Mutating a minibinder against an Asgard ferredoxin-type protein

The target is a 4Fe-4S ferredoxin-type domain-containing protein from the Asgard group.

Target sequence: MVMKTDILVDWEKCGDPRECKRCLQVCPQALFIMYSPQWDSDDPDVWRVDVAFTDLCVRCGDCVEVCPDDAITIR

Starting binder sequence: HGYPEFEYFKNKKGTKYEIDIKIYPDDGKVFLDASLINLNTGEIELIIDDFEIKLKPKDFTLSKAKLIAIQAIKYIRQYQ

Backbone model:
């Protein structure tokens, strides 16, 4: 039985991902995406990081180590 | 209006890329725009404009937009 890797991003702890980008850029499998939930805005100011390709995770922990806000957990 | 998404990756040669995606409703349809940007040179290496998604605007949700954008990212990355 293969255990599923779960990667959690706490959006309240993450500051401004457009300024930070550390997890987006450090991941060797490029698992993270940055997006805005503001459908009606032409200039959105709420941005979030989420996980796109969890099955590719190699559990290196680089994202946890690099995050200055401790927003990322690997379970 | 619509769903903006960004992804960053490096190819096997170490070239840094950004993928910009926008999925948006327009004229009773849903469209996808995408760009592949070489961050080492600033060059745009791929542009997808006005690709129609078979999805009605009433069915366009944040969750569906995210899944569609993830598939587009997979497609674009395989060419690097």
């Amino acid at each position: 039985m293969v255990m599923k890797t779960d990667i959690l991003v706490d959006w309240e702890k993450c500051g401004d991902p457009r300024e930070c980008k550390r997890c987006l850029q450090v991941c060797p499998q490029a698992l993270f995406i940055m997006y805005s939930p503001q459908w009606d805005s032409d200039d959105p100011d709420v941005w979030r990081v989420d996980v796109a390709f969890t099955d590719l995770c190699v559990r290196c922990g680089d994202c946890v180590e690099v995050c200055p806000d401790d927003a990322i957990t690997i379970r | 209006h619509g769903y903006p998404e960004f992804e960053y990756f490096k190819n096997k040669k170490g070239t840094k890329y950004e993928i910009d995606i926008k999925i948006y409703p327009d004229d009773g349809k849903v469209f996808l725009d995408a760009s592949l940007i070489n961050l080492n040179t600033g060059e745009i290496e791929l542009i997808i404009d006005d690709f129609e998604i078979k999805l009605k605007p009433k069915d366009f949700t944040l969750s569906k937009a995210k899944l569609i954008a993830i598939q587009a990212i997979k497609y674009i990355r395989q060419y690097q």

All structures and outcomes described here are computed predictions, and none has been measured in an experiment.

1. The first step makes the mutations His1Arg, Ala65Trp and Arg77Phe in the starting binder, and the predicted effect is strongly negative. Originally, the binder's His1 forms backbone hydrogen bonds with target Trp39 and Ser41, while Arg77 in its helix bonds to the backbone of target Gln29 and Ala30. Ala65, also in that helix, has no stable contact with the target, so a bulky tryptophan there might disturb the binder's own fold. The variant cannot be placed reliably on the target, and no single mutation can be blamed. The starting design is kept.

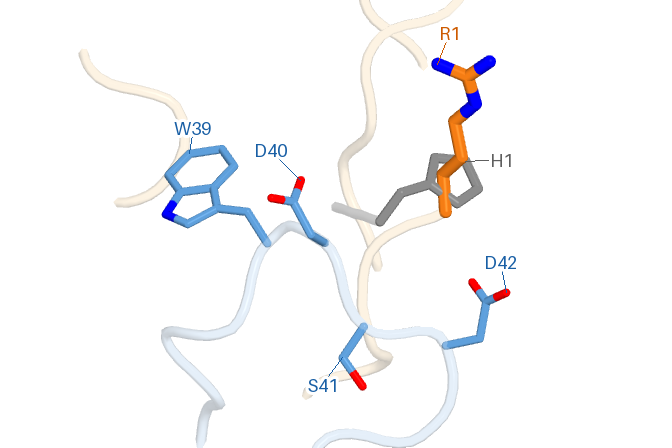
His1Arg, overlaid on the earlier pose near target Trp39, Asp40, Ser41 and Asp42, with the old side chain gray, the new one orange and target residues blue. In every panel, a dashed line is a polar contact in that particular model; the description keeps to bonds found in a majority of the models.

2. Ile21Phe and Thr61Ser together are predicted to impair binding severely. Neither Ile21, in the binder's second strand, nor Thr61, in a loop, makes a lasting contact with the target, yet the variant has no dependable binding position. Contacts do not explain this, though altered packing within the binder might. Both mutations are dropped.

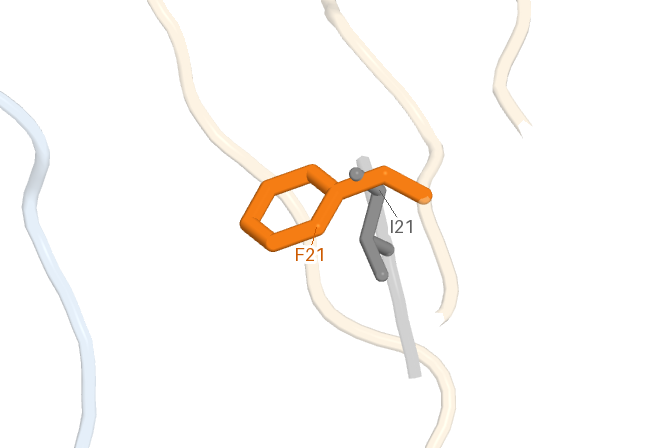
Ile21Phe, with no target residue near enough to draw.

3. Glu7Leu with Glu43Lys gives a predicted gain. In the binder's first strand, Glu7 rests against target Ile33; leucine keeps that contact and also reaches target Phe53. A nonpolar side chain plausibly suits these hydrophobic neighbors better than a carboxylate, even though binder Pro4 loses its backbone hydrogen bond to target Ser36. Binder position 43 has no stable target contact before or after, which makes leucine the likelier contributor without proving it. Both mutations are carried forward.

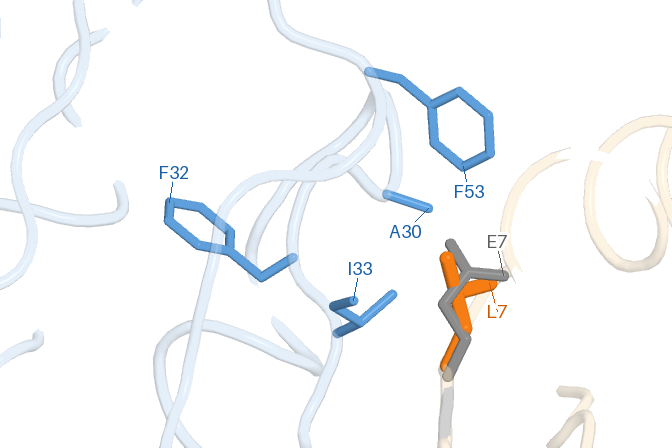
Glu7Leu beside target Ala30, Phe32, Ile33 and Phe53.

4. Phe9Met and Ile70Tyr, made in the new best design so far, bring a large predicted loss. Binder position 9 only grazes target Ala30 with either side chain. Ile70, in the binder's helix, sits against target Ile33, Ala52 and Phe53, whereas tyrosine gives up Phe53 and hydrogen-bonds to the backbone of target Val51. The binder shifts: its Tyr3 leaves target Trp39, and its Pro4 and Phe6 leave target Trp47. Tyrosine may be too large for this site, although it is not tested alone. The pair is discarded.

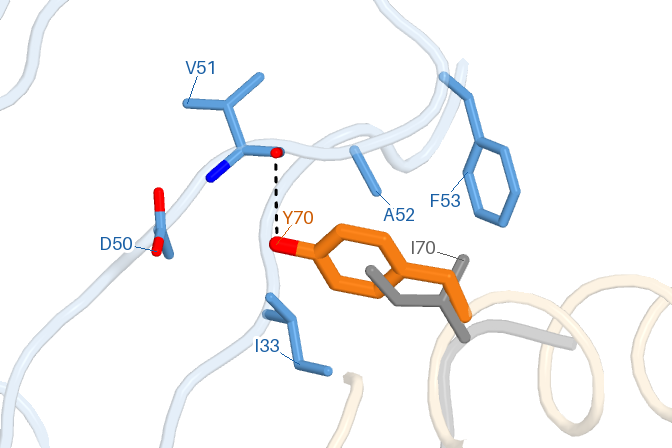
Ile70Tyr with target Ile33, Asp50, Val51, Ala52 and Phe53.

5. Phe6Trp on its own is predicted to be harmful. Phe6, in the binder's first strand, pairs its backbone with target Met34 and lays its ring against Met34 and Trp47. Tryptophan keeps the Met34 interactions but loses Trp47, and binder Leu7 comes away from target Phe53. New contacts from binder Tyr8 to target Lys21 and from binder Lys66 to target Asp50 do not compensate. The larger ring seems to fit less well, so Phe6 stays.

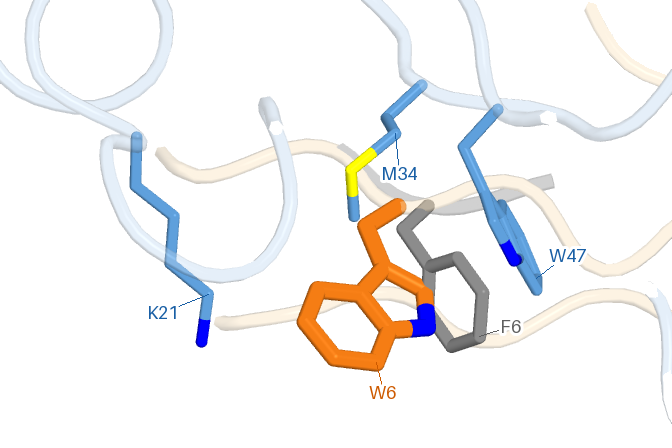
Phe6Trp among target Lys21, Met34 and Trp47.

6. For Tyr8Glu, the predicted effect is negative. Tyr8, further along the same binder strand, lies across target Lys21, Leu24 and Gln25. Glutamate replaces that packing with a salt bridge to Lys21 and a hydrogen bond to Gln25, and binder Pro4 regains its backbone bond to target Ser36. Polar pairs at a surface compete with water, which may be why they are worth less here than the ring's coverage. Tyr8 is retained.

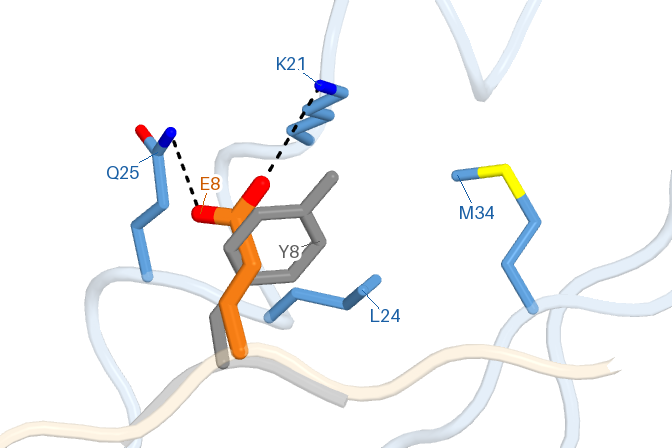
Tyr8Glu facing target Lys21, Leu24, Gln25 and Met34.

7. Combining Leu7Tyr, Tyr8Trp and Leu62Thr is predicted to impair binding. Binder Tyr7 keeps target Phe53 but trades Ile33 for packing and a hydrogen bond at Ala30, while binder Trp8 adds target Met34. In the helix, Thr62 holds target Tyr35 but loses Pro37. Binder Phe60, Lys66 and Arg77 also lose their contacts with target Trp39, Ile33 and Gln29, respectively. These scattered losses appear to outweigh the local additions, and none of the mutations is kept.

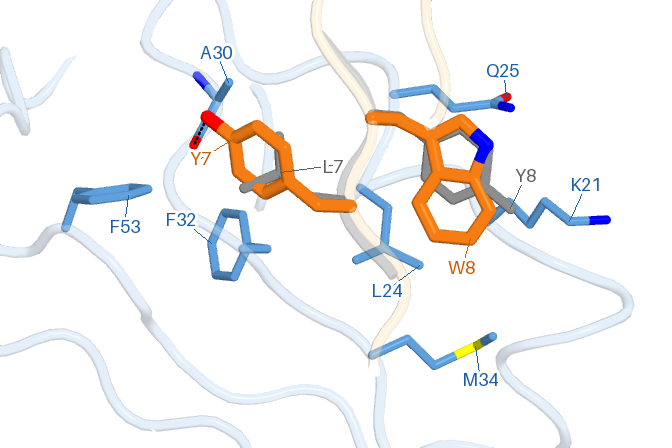
Tyr8Trp and Leu7Tyr with target Lys21, Leu24, Gln25, Ala30, Met34 and Phe53.

8. The single mutation Leu62Ser produces a large predicted loss. Leu62 in the binder's helix nestles against target Tyr35 and Pro37, while the small, polar serine makes no persistent target contact. Binder Tyr8 also slips off target Lys21. This step isolates position 62 and suggests that hydrophobic bulk matters there, in line with the reduced contact of threonine in step 7. Leucine remains.

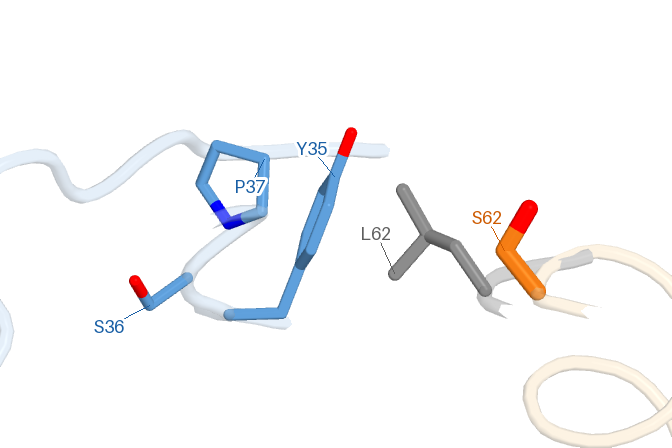
Leu62Ser next to target Tyr35, Ser36 and Pro37.

9. Arg77Asn is predicted to be harmless, with no real gain either. The shorter asparagine loses arginine's hydrogen bonds to the backbone of target Gln29 and Ala30, and the binder shifts. Its Gly2 now bonds to target Asp42 instead of Trp39, its Tyr3 exchanges packing on Trp39 for a backbone bond, and its Pro4 moves from target Trp47 to Trp39. Either the arginine's bonds contribute little or the rearrangement offsets their loss. The best design so far keeps Arg77.

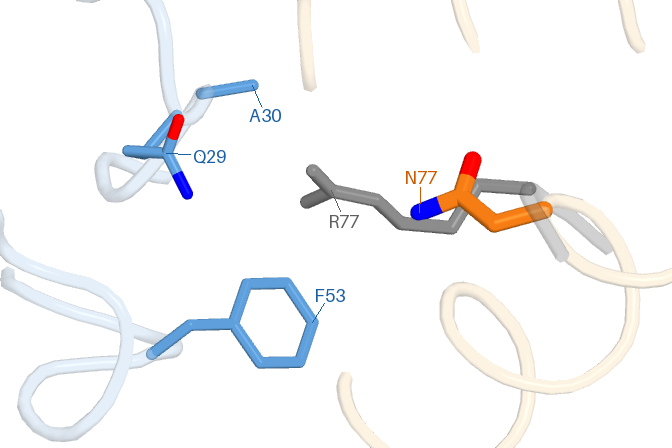
Arg77Asn near target Gln29, Ala30 and Phe53.

10. With Leu7Phe, Phe60Gln and Arg77Gln, the predicted effect is strongly negative. Beforehand, binder Leu7 touches target Ile33 and Phe53, the binder's loop residue Phe60 leans on target Trp39, and Arg77 bonds to the target backbone. No trustworthy arrangement emerges for the variant, so its contacts are unknown. Since position 77 tolerates asparagine, crowding at 7 or lost hydrophobic contact at 60 seems a likelier cause. All three are set aside.

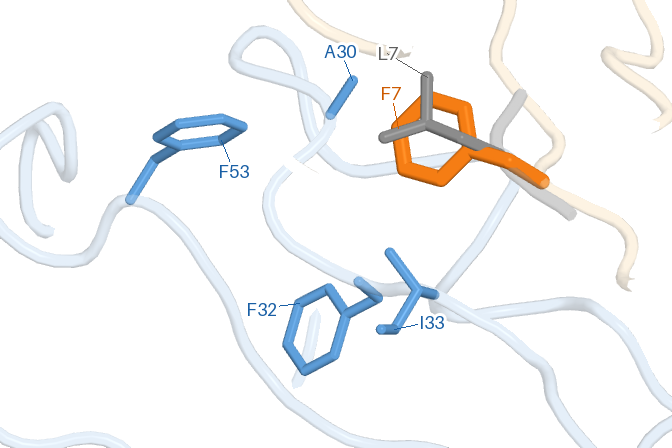
Leu7Phe with target Ala30, Phe32, Ile33 and Phe53.

11. Tyr3Gln plus Pro4Asn gives a probable, though uncertain, predicted loss. At the start of the binder's first strand, Tyr3 packs against target Trp39, and Pro4 against target Ser36 and Trp47. Glutamine instead hydrogen-bonds to the Ser36 backbone, and asparagine merely brushes target Met34, Tyr35 and Ser36. Binder His1 also loses a hydrogen bond to target Asp42. Flexible polar side chains may be poor substitutes for these rings, and neither is adopted.

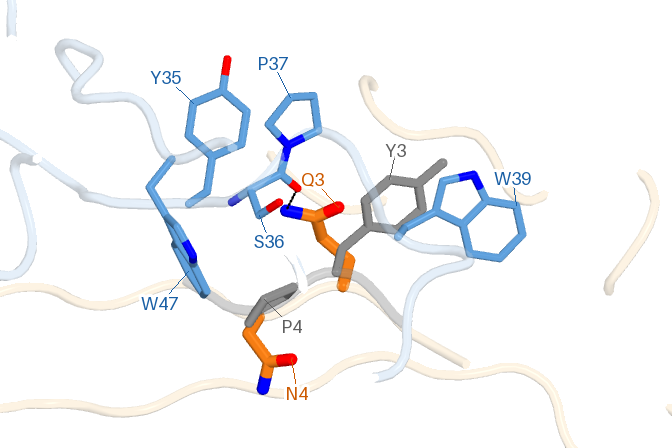
Pro4Asn and Tyr3Gln alongside target Tyr35, Ser36, Pro37, Trp39 and Trp47.

12. Glu5Arg, Phe6Trp and Tyr8Ala are jointly predicted to be harmful. Binder position 5 moves from target Tyr35 to Trp47, position 6 moves onto target Ile33 and Tyr35, and binder Leu7 takes over the backbone pairing with target Met34. Alanine loses Tyr8's packing and only skims target Phe32 and Ile33. The strand appears to have slipped in register, so that its residues face different partners. Which mutation drives this is unresolved, and the set is rejected.

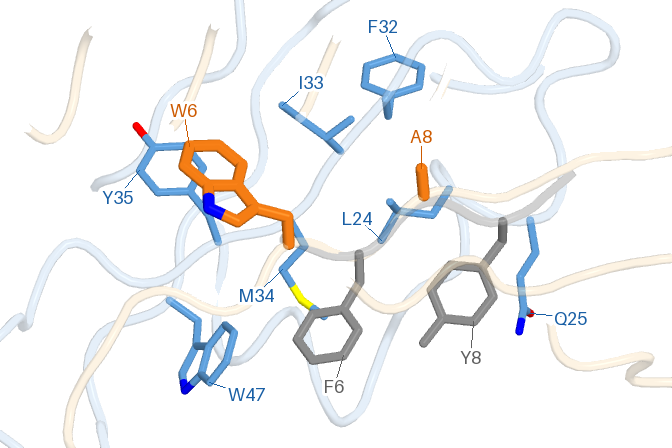
Phe6Trp and Tyr8Ala with target Leu24, Gln25, Phe32, Ile33, Met34, Tyr35 and Trp47.

13. Glu5Phe alone is predicted to improve binding greatly. In the best design so far, Glu5 touches only target Tyr35, whereas phenylalanine covers both Ile33 and Tyr35. Nearby, binder His1 gains packing on target Trp39, binder Tyr3 reaches target Pro37, and binder Pro4 recovers its backbone bond to target Ser36. Replacing a charge with an aromatic ring probably suits this hydrophobic face of the target strand and helps seat the binder's whole N-terminal segment. Phe5 is carried forward.

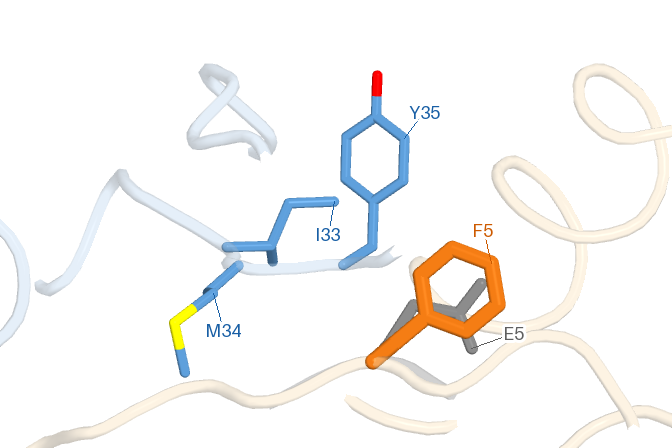
Glu5Phe against target Ile33, Met34 and Tyr35.

14. Thr15Ile leaves predicted binding essentially unchanged. This position lies in the binder's second strand, and neither side chain engages the target consistently. Extra hydrophobicity presumably offers little without a partner to pack against, and Thr15 stays.

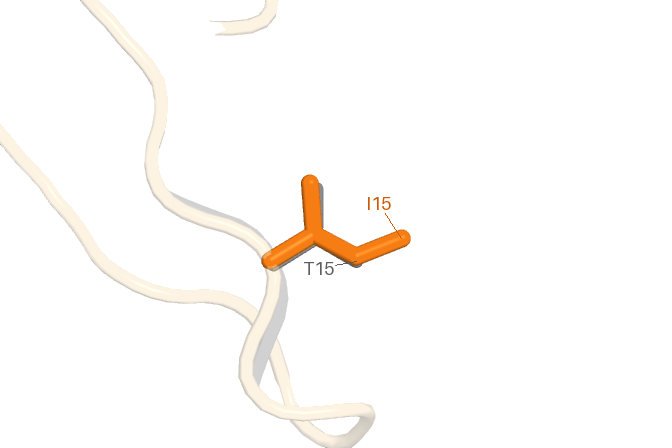
Thr15Ile, with no target residue within drawing distance.

15. For His1Pro, Glu52Asp and Lys64Arg together, the predicted effect is positive. At the binder's N-terminus, His1 touches target Trp39 and makes a backbone hydrogen bond to target Asp42. Proline keeps Trp39, gives up that bond and packs against target Asp40. Its rigid ring may fit this target loop well. Binder positions 52 and 64 have no stable target contact in either form, but indirect effects cannot be excluded, so the credit belongs to the set. All three are kept.

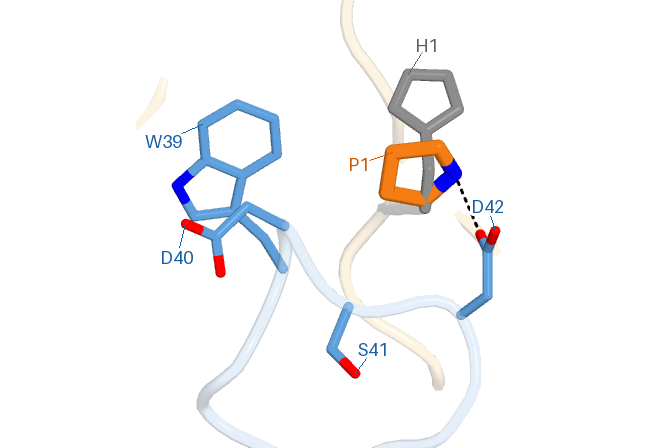
His1Pro beside target Trp39, Asp40, Ser41 and Asp42.

16. Phe60Val with Lys74Glu is predicted to be neutral. Valine in the binder's loop still touches target Trp39, although binder Pro1 loses its own contact there. In the helix, glutamate lies against target Phe53 as lysine does, suggesting that this contact depends on the side chain's carbon stem more than its charge. Neither mutation is carried forward.

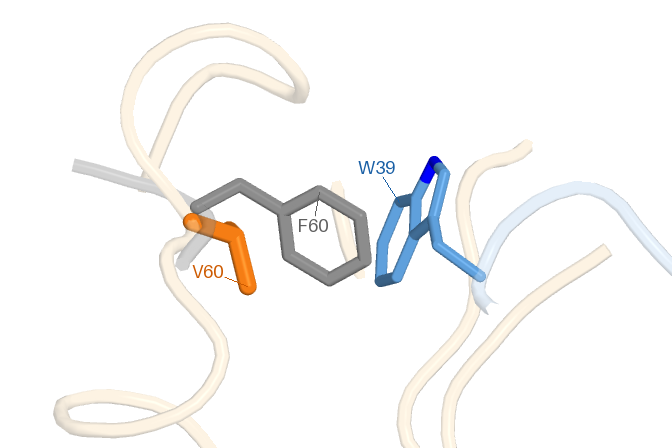
Phe60Val next to target Trp39.

The best design overall comes from step 15 and carries His1Pro, Glu5Phe, Glu7Leu, Glu43Lys, Glu52Asp and Lys64Arg. It shows a large predicted gain over the start, and its interface is modelled with confidence.

Final binder sequence: PGYPFFLYFKNKKGTKYEIDIKIYPDDGKVFLDASLINLNTGKIELIIDDFDIKLKPKDFTLSRAKLIAIQAIKYIRQYQ

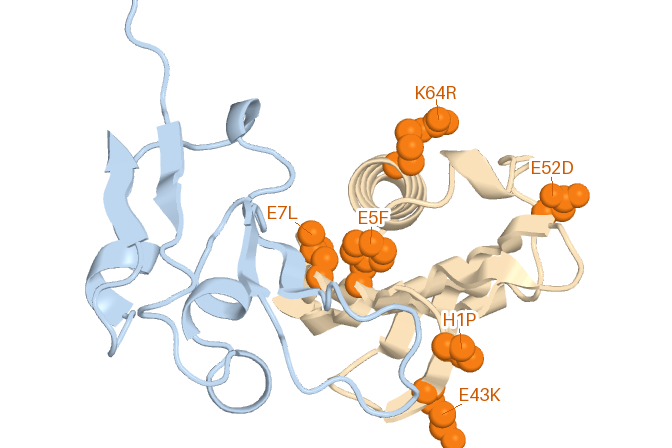
The whole final complex, with the target pale blue, the binder pale orange and side chains that differ from the start as orange spheres.

Against this target, the predictions favor an N-terminal segment whose backbone, at binder Gly2, Pro4 and Phe6, bonds to target Trp39, Ser36 and Met34, and whose side chains are largely nonpolar. The clearest preference is for phenylalanine at binder position 5, over target Ile33 and Tyr35. Phenylalanine is also favored at 6, against target Met34 and Trp47, and tyrosine at 8, across target Lys21, Leu24 and Gln25. Support for binder Pro1, Tyr3, Pro4 and Leu7 is less direct, because it comes from combined mutations.

In the binder's helix, the predictions favor leucine at 62, against target Tyr35 and Pro37, and probably isoleucine at 70, which joins binder Ile73 around target Phe53. Binder positions 60, 74 and 77 appear more tolerant, accepting valine and glutamate as a pair, and asparagine, respectively.

The predictions argue against a small polar residue at binder position 62, tryptophan at 6 and glutamate at 8, and more tentatively against aromatic rings at 7 and 70. Throughout, they favor preserving well-fitted hydrophobic packing over exchanging it for a new hydrogen bond or salt bridge.